Student: The target is a ketosteroid isomerase family protein from Alkalicoccobacillus gibsonii. Its site combines helices, loops and part of a strand.

Target sequence: MSNSELGITFIYPNNCGNSPKTVKLKELYQSLIAGNLDLLIESVDDEVLWTLIGDSQIKGKQNLIDKVESYSLEQIDSLVIKSIITHGKLGSVSGKFTLKEDTRDVHFSTTFLFSSVSSKSKIIEIDTYIIRGSV

Starting 68-residue minibinder: SFEALLAYIESLRSEEDMARMQKMLLEMLSSMLENGADPRDIAEVLEAARVASRRIREHRRRARAAAQ

Co-folded model of the target and the binder:
């Protein structure tokens, strides 16, 4: 039976806890996969530094948003979040995704540094590790 | 039905109504994920949320063009 009729897959871990930063990161990925950037825009500091490890570095909120828009997030056909871990000012999200018309998994891990332990803090640094699977 | 939901979203005229619909869909998605809802239902709600997002972007683009 063909999987073409299953629709978009989106899976979360059920046991990652409910700290304010964990909830924020869950909501962030939900909004992103739905194609809504409002929470991302609200959550990052004006001077955010986004490092795509082994690739490039993006400085500043507008540059980050422009880069995210360039990815056409609506092309994600499957997103599986495997873990969300938060402690102090740090958050980490790991998982995998696939793009429409591409069978390869893209594995990722993203570390977030928040400006404070407060639930109202902004994200000031993001480190993203991406590894594409072999076919 | 899911098709009726999509048709309704396509009928919305104002950005405010589109944004309200998208917010409701994202809240529903969050609840469904926490409660372990059927993956097919989650996929439908997510697709509807993506349609709302597209409508908002298109509406904003048209508004900018009309102002110039």
């Amino acid at each position: 039976m063909s999987n073409s009729e299953l629709g978009i897959t989106f899976i979360y871990p059920n046991n990652c806890g409910n700290s304010p930063k964990t909830v924020k990161l869950k909501e962030l990925y939900q909004s992103l996969i739905a194609g809504n950037l409002d929470l991302l825009i609200e959550s990052v500091d004006d001077e955010v530094l986004w490092t795509l490890i082994g690739d490039s570095q993006i400085k500043g909120k507008q540059n980050l948003i422009d880069k995210v828009e360039s990815y056409s997030l609506e092309q994600i056909d499957s997103l599986v979040i495997k873990s969300i871990i938060t402690h102090g000012k740090l958050g980490s999200v790991s998982g995998k995704f696939t793009l429409k018309e591409d069978t390869r998994d893209v594995h990722f891990s993203t570390t977030f540094l928040f400006s404070s332990v407060s639930s109202k803090s902004k994200i000031i640094e993001i480190d993203t590790y991406i590894i594409r699977g072999s076919v | 039905s899911f098709e009726a939901l999509l048709a309704y979203i396509e009928s919305l005229r104002s950005e405010e109504d589109m944004a309200r619909m998208q917010k409701m869909l994202l809240e529903m998605l969050s609840s469904m994920l926490e409660n372990g809802a059927d993956p097919r239902d989650i996929a439908e709600v997510l697709e509807a949320a993506r349609v709302a997002s597209r409508r908002i972007r298109e509406h904003r683009r048209r508004a900018r063009a009309a102002a110039q």

Tutor: Every structure here is a computed model and every binding outcome a prediction, with nothing measured.

Student: In round one, is the binder's E34D/A43S a predicted upgrade?

Tutor: No, more of a sidegrade, so the start remains the running best. D34 adds a hydrogen bond to target Y12, while S43 trades packing on target G7 and I8 for a hydrogen bond to I8's backbone.

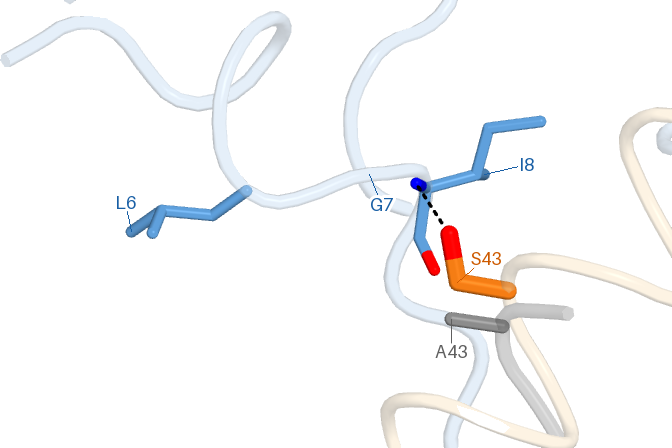
A43S beside target L6, G7 and I8, with the old side chain gray, the new one orange and target residues blue. In every panel, a dashed line is a polar contact in that particular model; the description keeps to bonds found in a majority of the models.

Student: Does R40Y/R57H hold onto the target as well as before?

Tutor: No, it is predicted to hold less well. On binder helix 3, Y40 gains packing against target M1 and L6, but H57 loses arginine's salt bridge to target E74 and hydrogen bond to G35's backbone. Shorter, mostly neutral histidine may cost more than tyrosine adds.

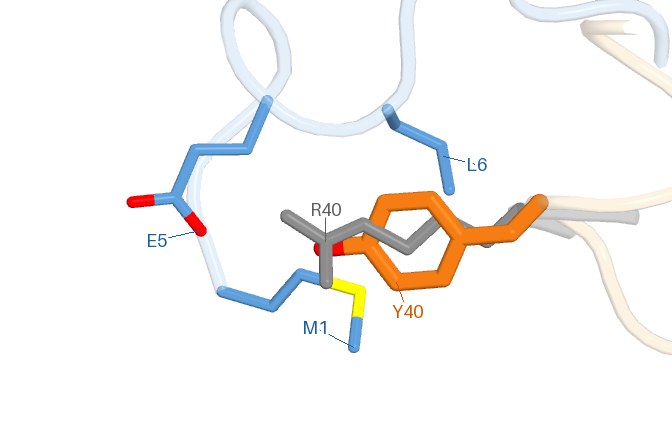
R40Y near target M1, E5 and L6.

Student: Would L26E/L29I tighten or loosen the grip?

Tutor: Loosen it greatly, in prediction, leaving no reliable pose. On binder helix 2, L26 only grazes the target, while L29 rests against target Q30. Either the added charge or isoleucine's branching near the backbone could spoil the fit.

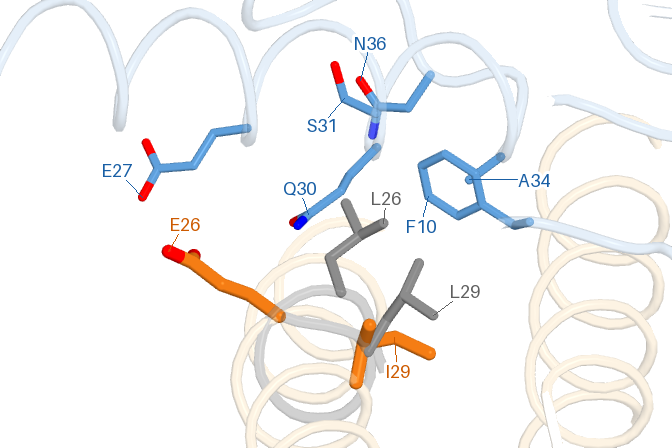
L26E/L29I overlaid on the earlier pose, near target Q30, S31 and A34.

Student: Where does L29F/R50L stand against the running best?

Tutor: Far behind in predicted binding, with its placement uncertain. R50, on binder helix 3, lies against target I8, A34 and E74 and hydrogen-bonds to the backbones of I33, E74 and I76. Leucine's side chain cannot make those bonds, though bulkier F29 may also hurt.

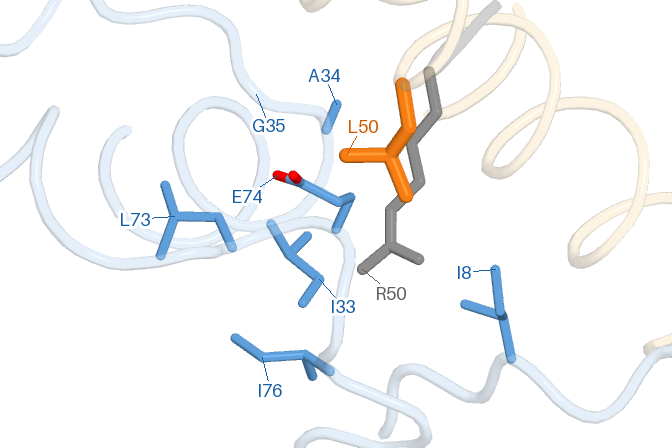
R50L among target I33, E74 and I76.

Student: Would A49I/R50E be a gain or a loss?

Tutor: A large predicted loss, without a dependable pose. Glutamate might suit nearby target K100, but cannot donate arginine's hydrogen bonds. Isoleucine also adds bulk where binder A49 skims target A34.

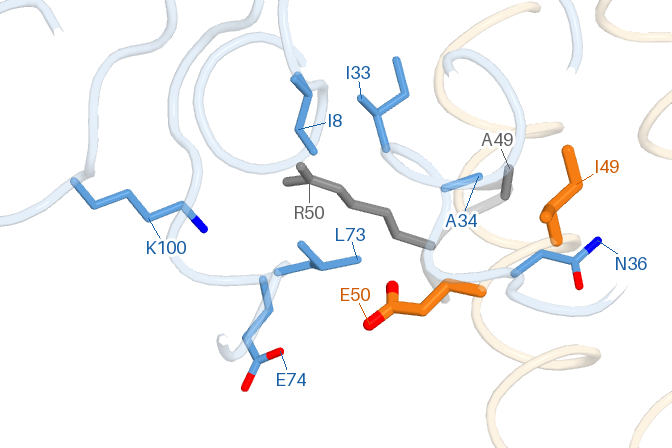
A49I/R50E near target A34, E74 and K100.

Student: Would switching to Q22W/R50A improve our hit?

Tutor: No, a major setback is predicted, and no clear pose emerges. Alanine removes R50's reach, while tryptophan replaces a helix 2 glutamine that hydrogen-bonds to target N36. Both could matter.

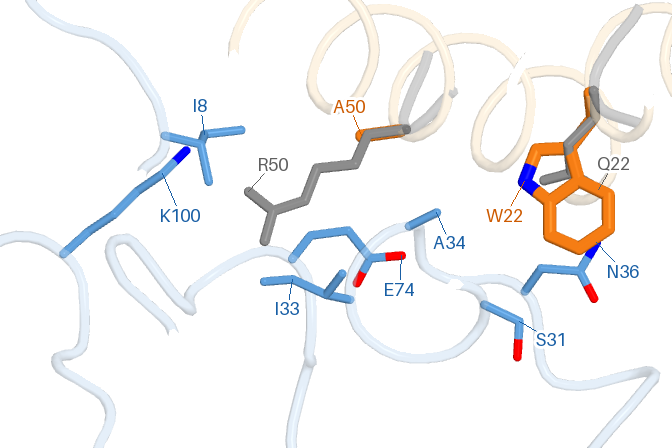
Q22W/R50A overlaid on the earlier pose, near target I33, N36 and E74.

Student: Is L26G/R50M an upgrade?

Tutor: No, a steep predicted downgrade, with no trustworthy placement. Methionine is long but lacks arginine's hydrogen-bond donors, and glycine may destabilize binder helix 2.

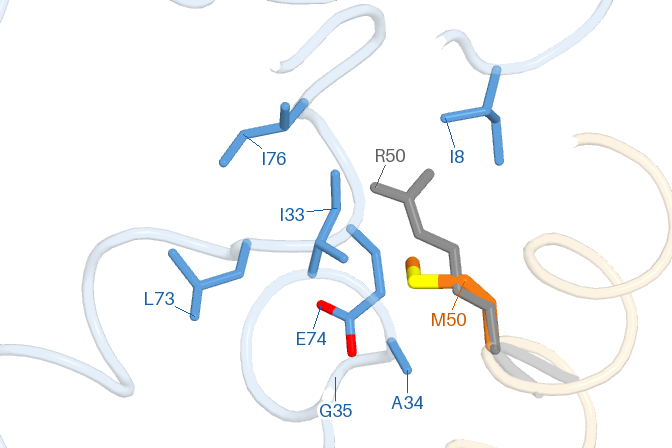
R50M overlaid on the earlier pose, among target I33, E74 and I76.

Student: Does R40E/R50V hold on as well as the running best?

Tutor: No, its predicted hold is far weaker and its pose unsettled. Binder R40 only brushes target L6, so the likelier cause is short, nonpolar valine abandoning R50's network.

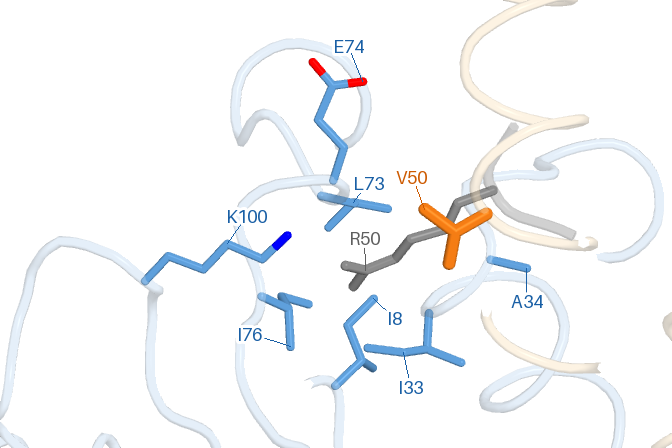
R50V among target I8, I33 and E74.

Student: Would Q22R/L26M tighten or loosen the grip?

Tutor: Tighten it, the prediction says, making this the running best. R22 keeps the contacts with target N36 and adds a salt bridge to D38. Flexible M26 settles against target Q30, S31 and A34, which leucine only grazes. Either substitution could be responsible, and the gain comes despite binder R57 losing its bond to target G35.

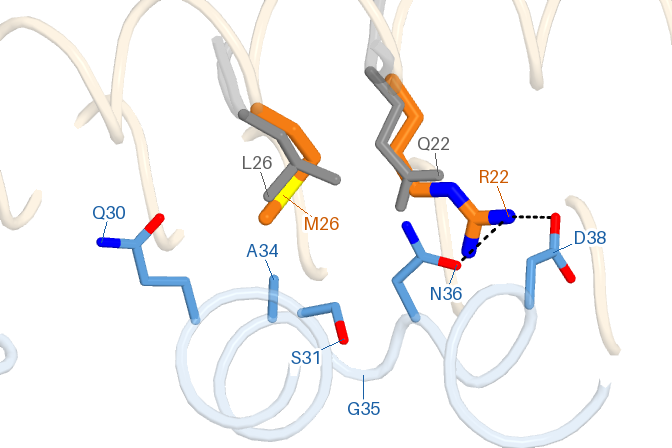
Q22R/L26M beside target Q30, S31, A34, N36 and D38.

Student: Where does adding A19L/S43 in place of alanine, that is, A19L/A43S, leave us?

Tutor: Ahead in predicted binding, so both substitutions carry forward. L19, on helix 2, just brushes target D38. A43 now hardly reaches target I8, whereas S43 nestles against G7 and I8 and hydrogen-bonds to I8's backbone. Serine looks the likelier contributor, but it brings no net gain alongside E34D in round one, so context may matter.

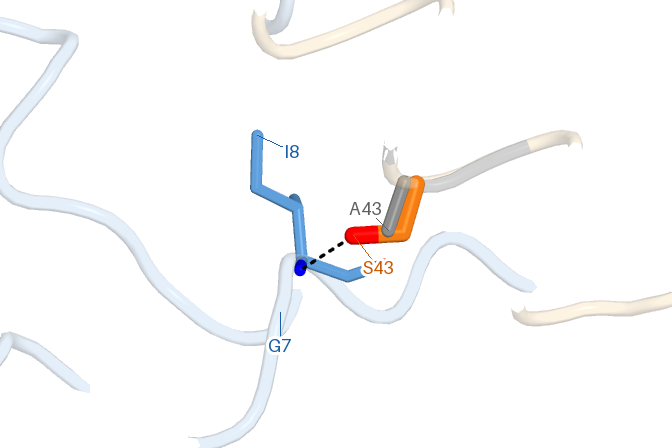
A43S beside target G7 and I8.

Student: Would R50A/S53Y be a gain or a loss?

Tutor: A heavy predicted loss, with no convincing pose. Besides R50's network, it removes the small helix 3 serine that hydrogen-bonds to the backbones of target A34 and G35. Tyrosine may be too large there.

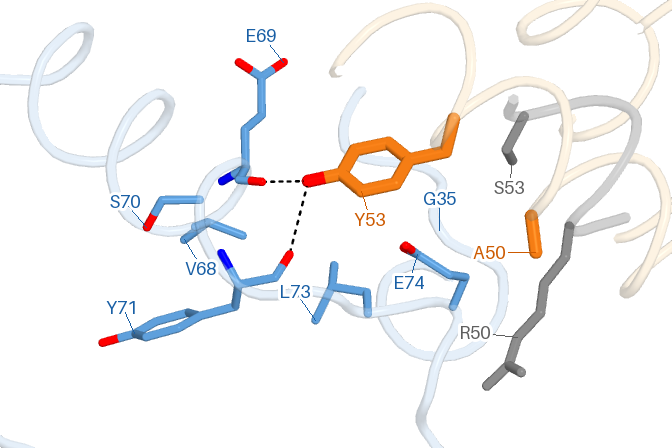
R50A/S53Y near target G35, L73 and E74.

Student: Would moving to R22S/R50Q improve our hit?

Tutor: No, it is a large predicted setback. S22 still hydrogen-bonds to target N36 but loses the D38 salt bridge. Q50 retains target I33's backbone bond and contact with A34, but lets go of I8, E74 and I76. Glutamine seems only a partial substitute for arginine's longer reach and multiple donors.

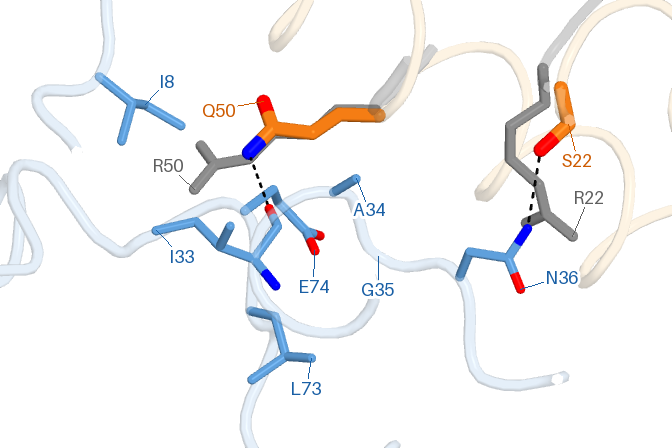
R22S/R50Q near target I33, A34 and N36.

Student: Is S43F/R50M an upgrade?

Tutor: No, a severe predicted downgrade, with the pose in doubt. Both positions lose their hydrogen bonds to the target backbone, and phenylalanine may crowd the target loop at G7 and I8.

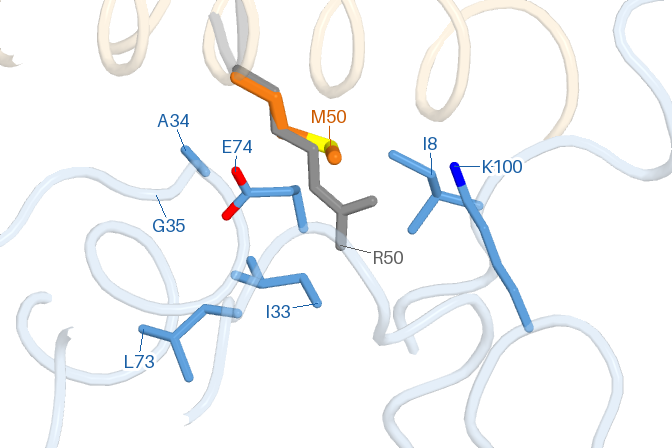
R50M overlaid on the earlier pose, near target I8, I33 and E74.

Student: Does M26E/H59S still hold on as well?

Tutor: Yes, about as well in prediction, so the running best stays. E26 exchanges methionine's packing for contact and a hydrogen bond with target N36, plus a bond from its own backbone to target Q30. Binder position 59 makes no lasting contact either way. This tolerance casts suspicion on L29I in round three, although the surrounding sequence differs.

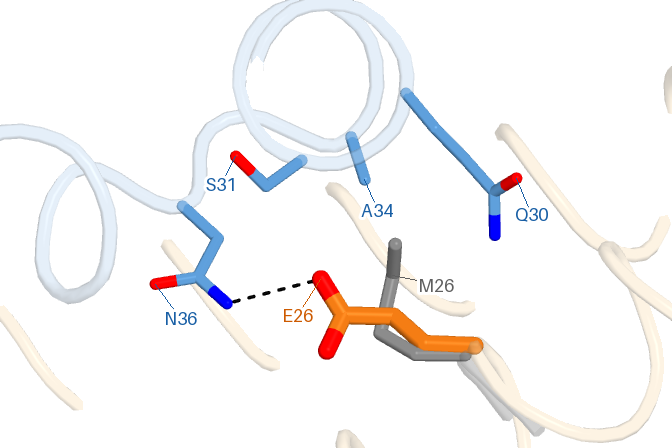
M26E beside target Q30 and N36.

Student: Where does R50N/R60Y stand?

Tutor: Far behind the running best in predicted binding, with no reliable placement. Asparagine is probably too short to span R50's backbone partners, and tyrosine forfeits the salt bridge from binder R60, on helix 3, to target D38.

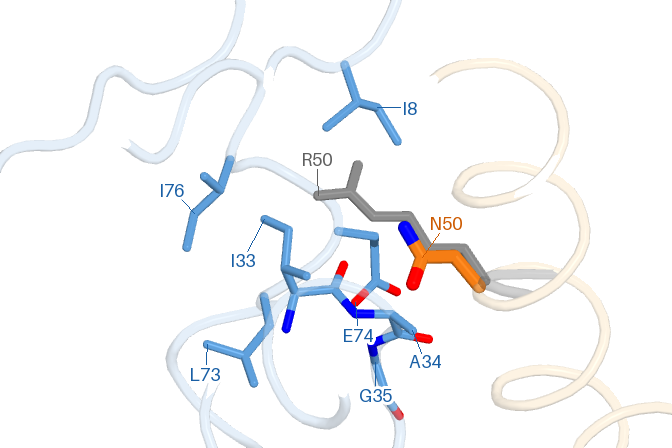
R50N overlaid on the earlier pose, among target I33, E74 and I76.

Student: Would R40Q/E47R be a gain or a loss?

Tutor: Neither, by prediction, so it is not kept. Binder position 40 has no persistent contact before or after. R47 leans on target I8 as glutamate does, suggesting that this contact uses the side chain's carbon stretch, whatever its charge.

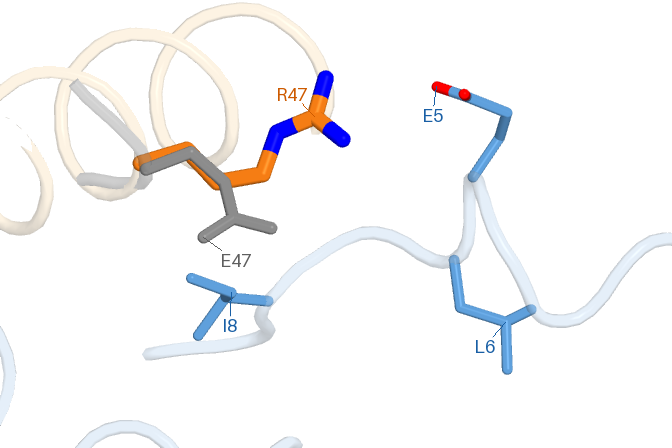
E47R near target E5, L6 and I8.

Student: Would adopting L29K/S43T improve our hit?

Tutor: No, a large setback is expected. K29 loses leucine's light touch on target Q30, and branched T43 gives up serine's hold on target G7 and I8, merely grazing L6. Binder M26 and L33 also lose packing, while E47 gains a salt bridge to target K100. The interface appears to shift, and either substitution could cause that.

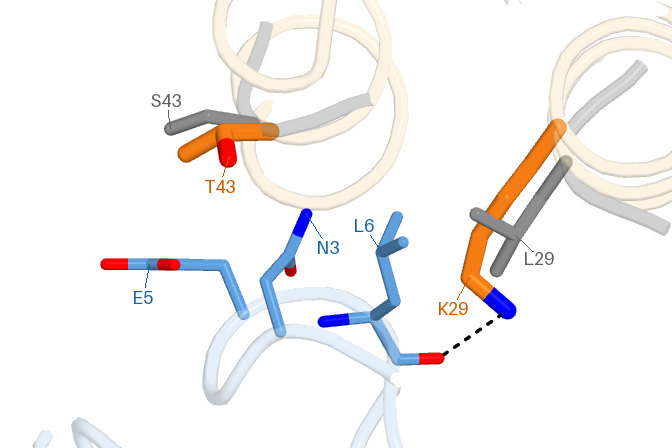
L29K/S43T with the old binder overlaid on the new pose, showing target N3, E5 and L6.

Student: Which design is best overall?

Tutor: The one from round ten, carrying A19L/Q22R/L26M/A43S. It is predicted to bind far better than the start, with a confidently modeled interface.

Final sequence: SFEALLAYIESLRSEEDMLRMRKMLMEMLSSMLENGADPRDISEVLEAARVASRRIREHRRRARAAAQ

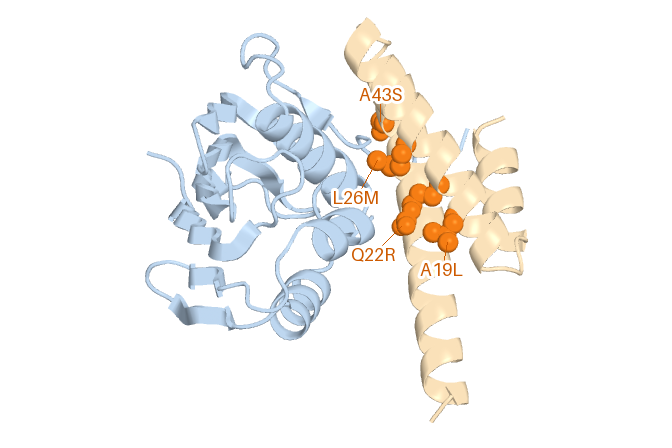
The final complex, with the target pale blue, the binder pale orange and side chains changed from the start as orange spheres.

Student: What does this target want from a binder?

Tutor: The predictions favor hydrogen bonds to its backbone from binder helix 3. Arginine at 50 reaches target I33, E74 and I76, while small serines at 43 and 53 meet target I8 and the A34 and G35 pair, respectively. Every variant replacing R50 fares far worse, though each carries a second substitution.

Around those bonds, the favored design uses nonpolar side chains: M26 against target Q30, S31 and A34, L33 against F10 and Q30, and L46 against I8, I33 and A34. Its arginines pair with acids, R22 and R60 with target D38, and R57 with target E74.

Binder positions 26 and 47 appear to allow some variety. The predictions argue against replacing R50 and, less certainly, against losing R57, changing L29, or putting larger side chains at 43 and 53.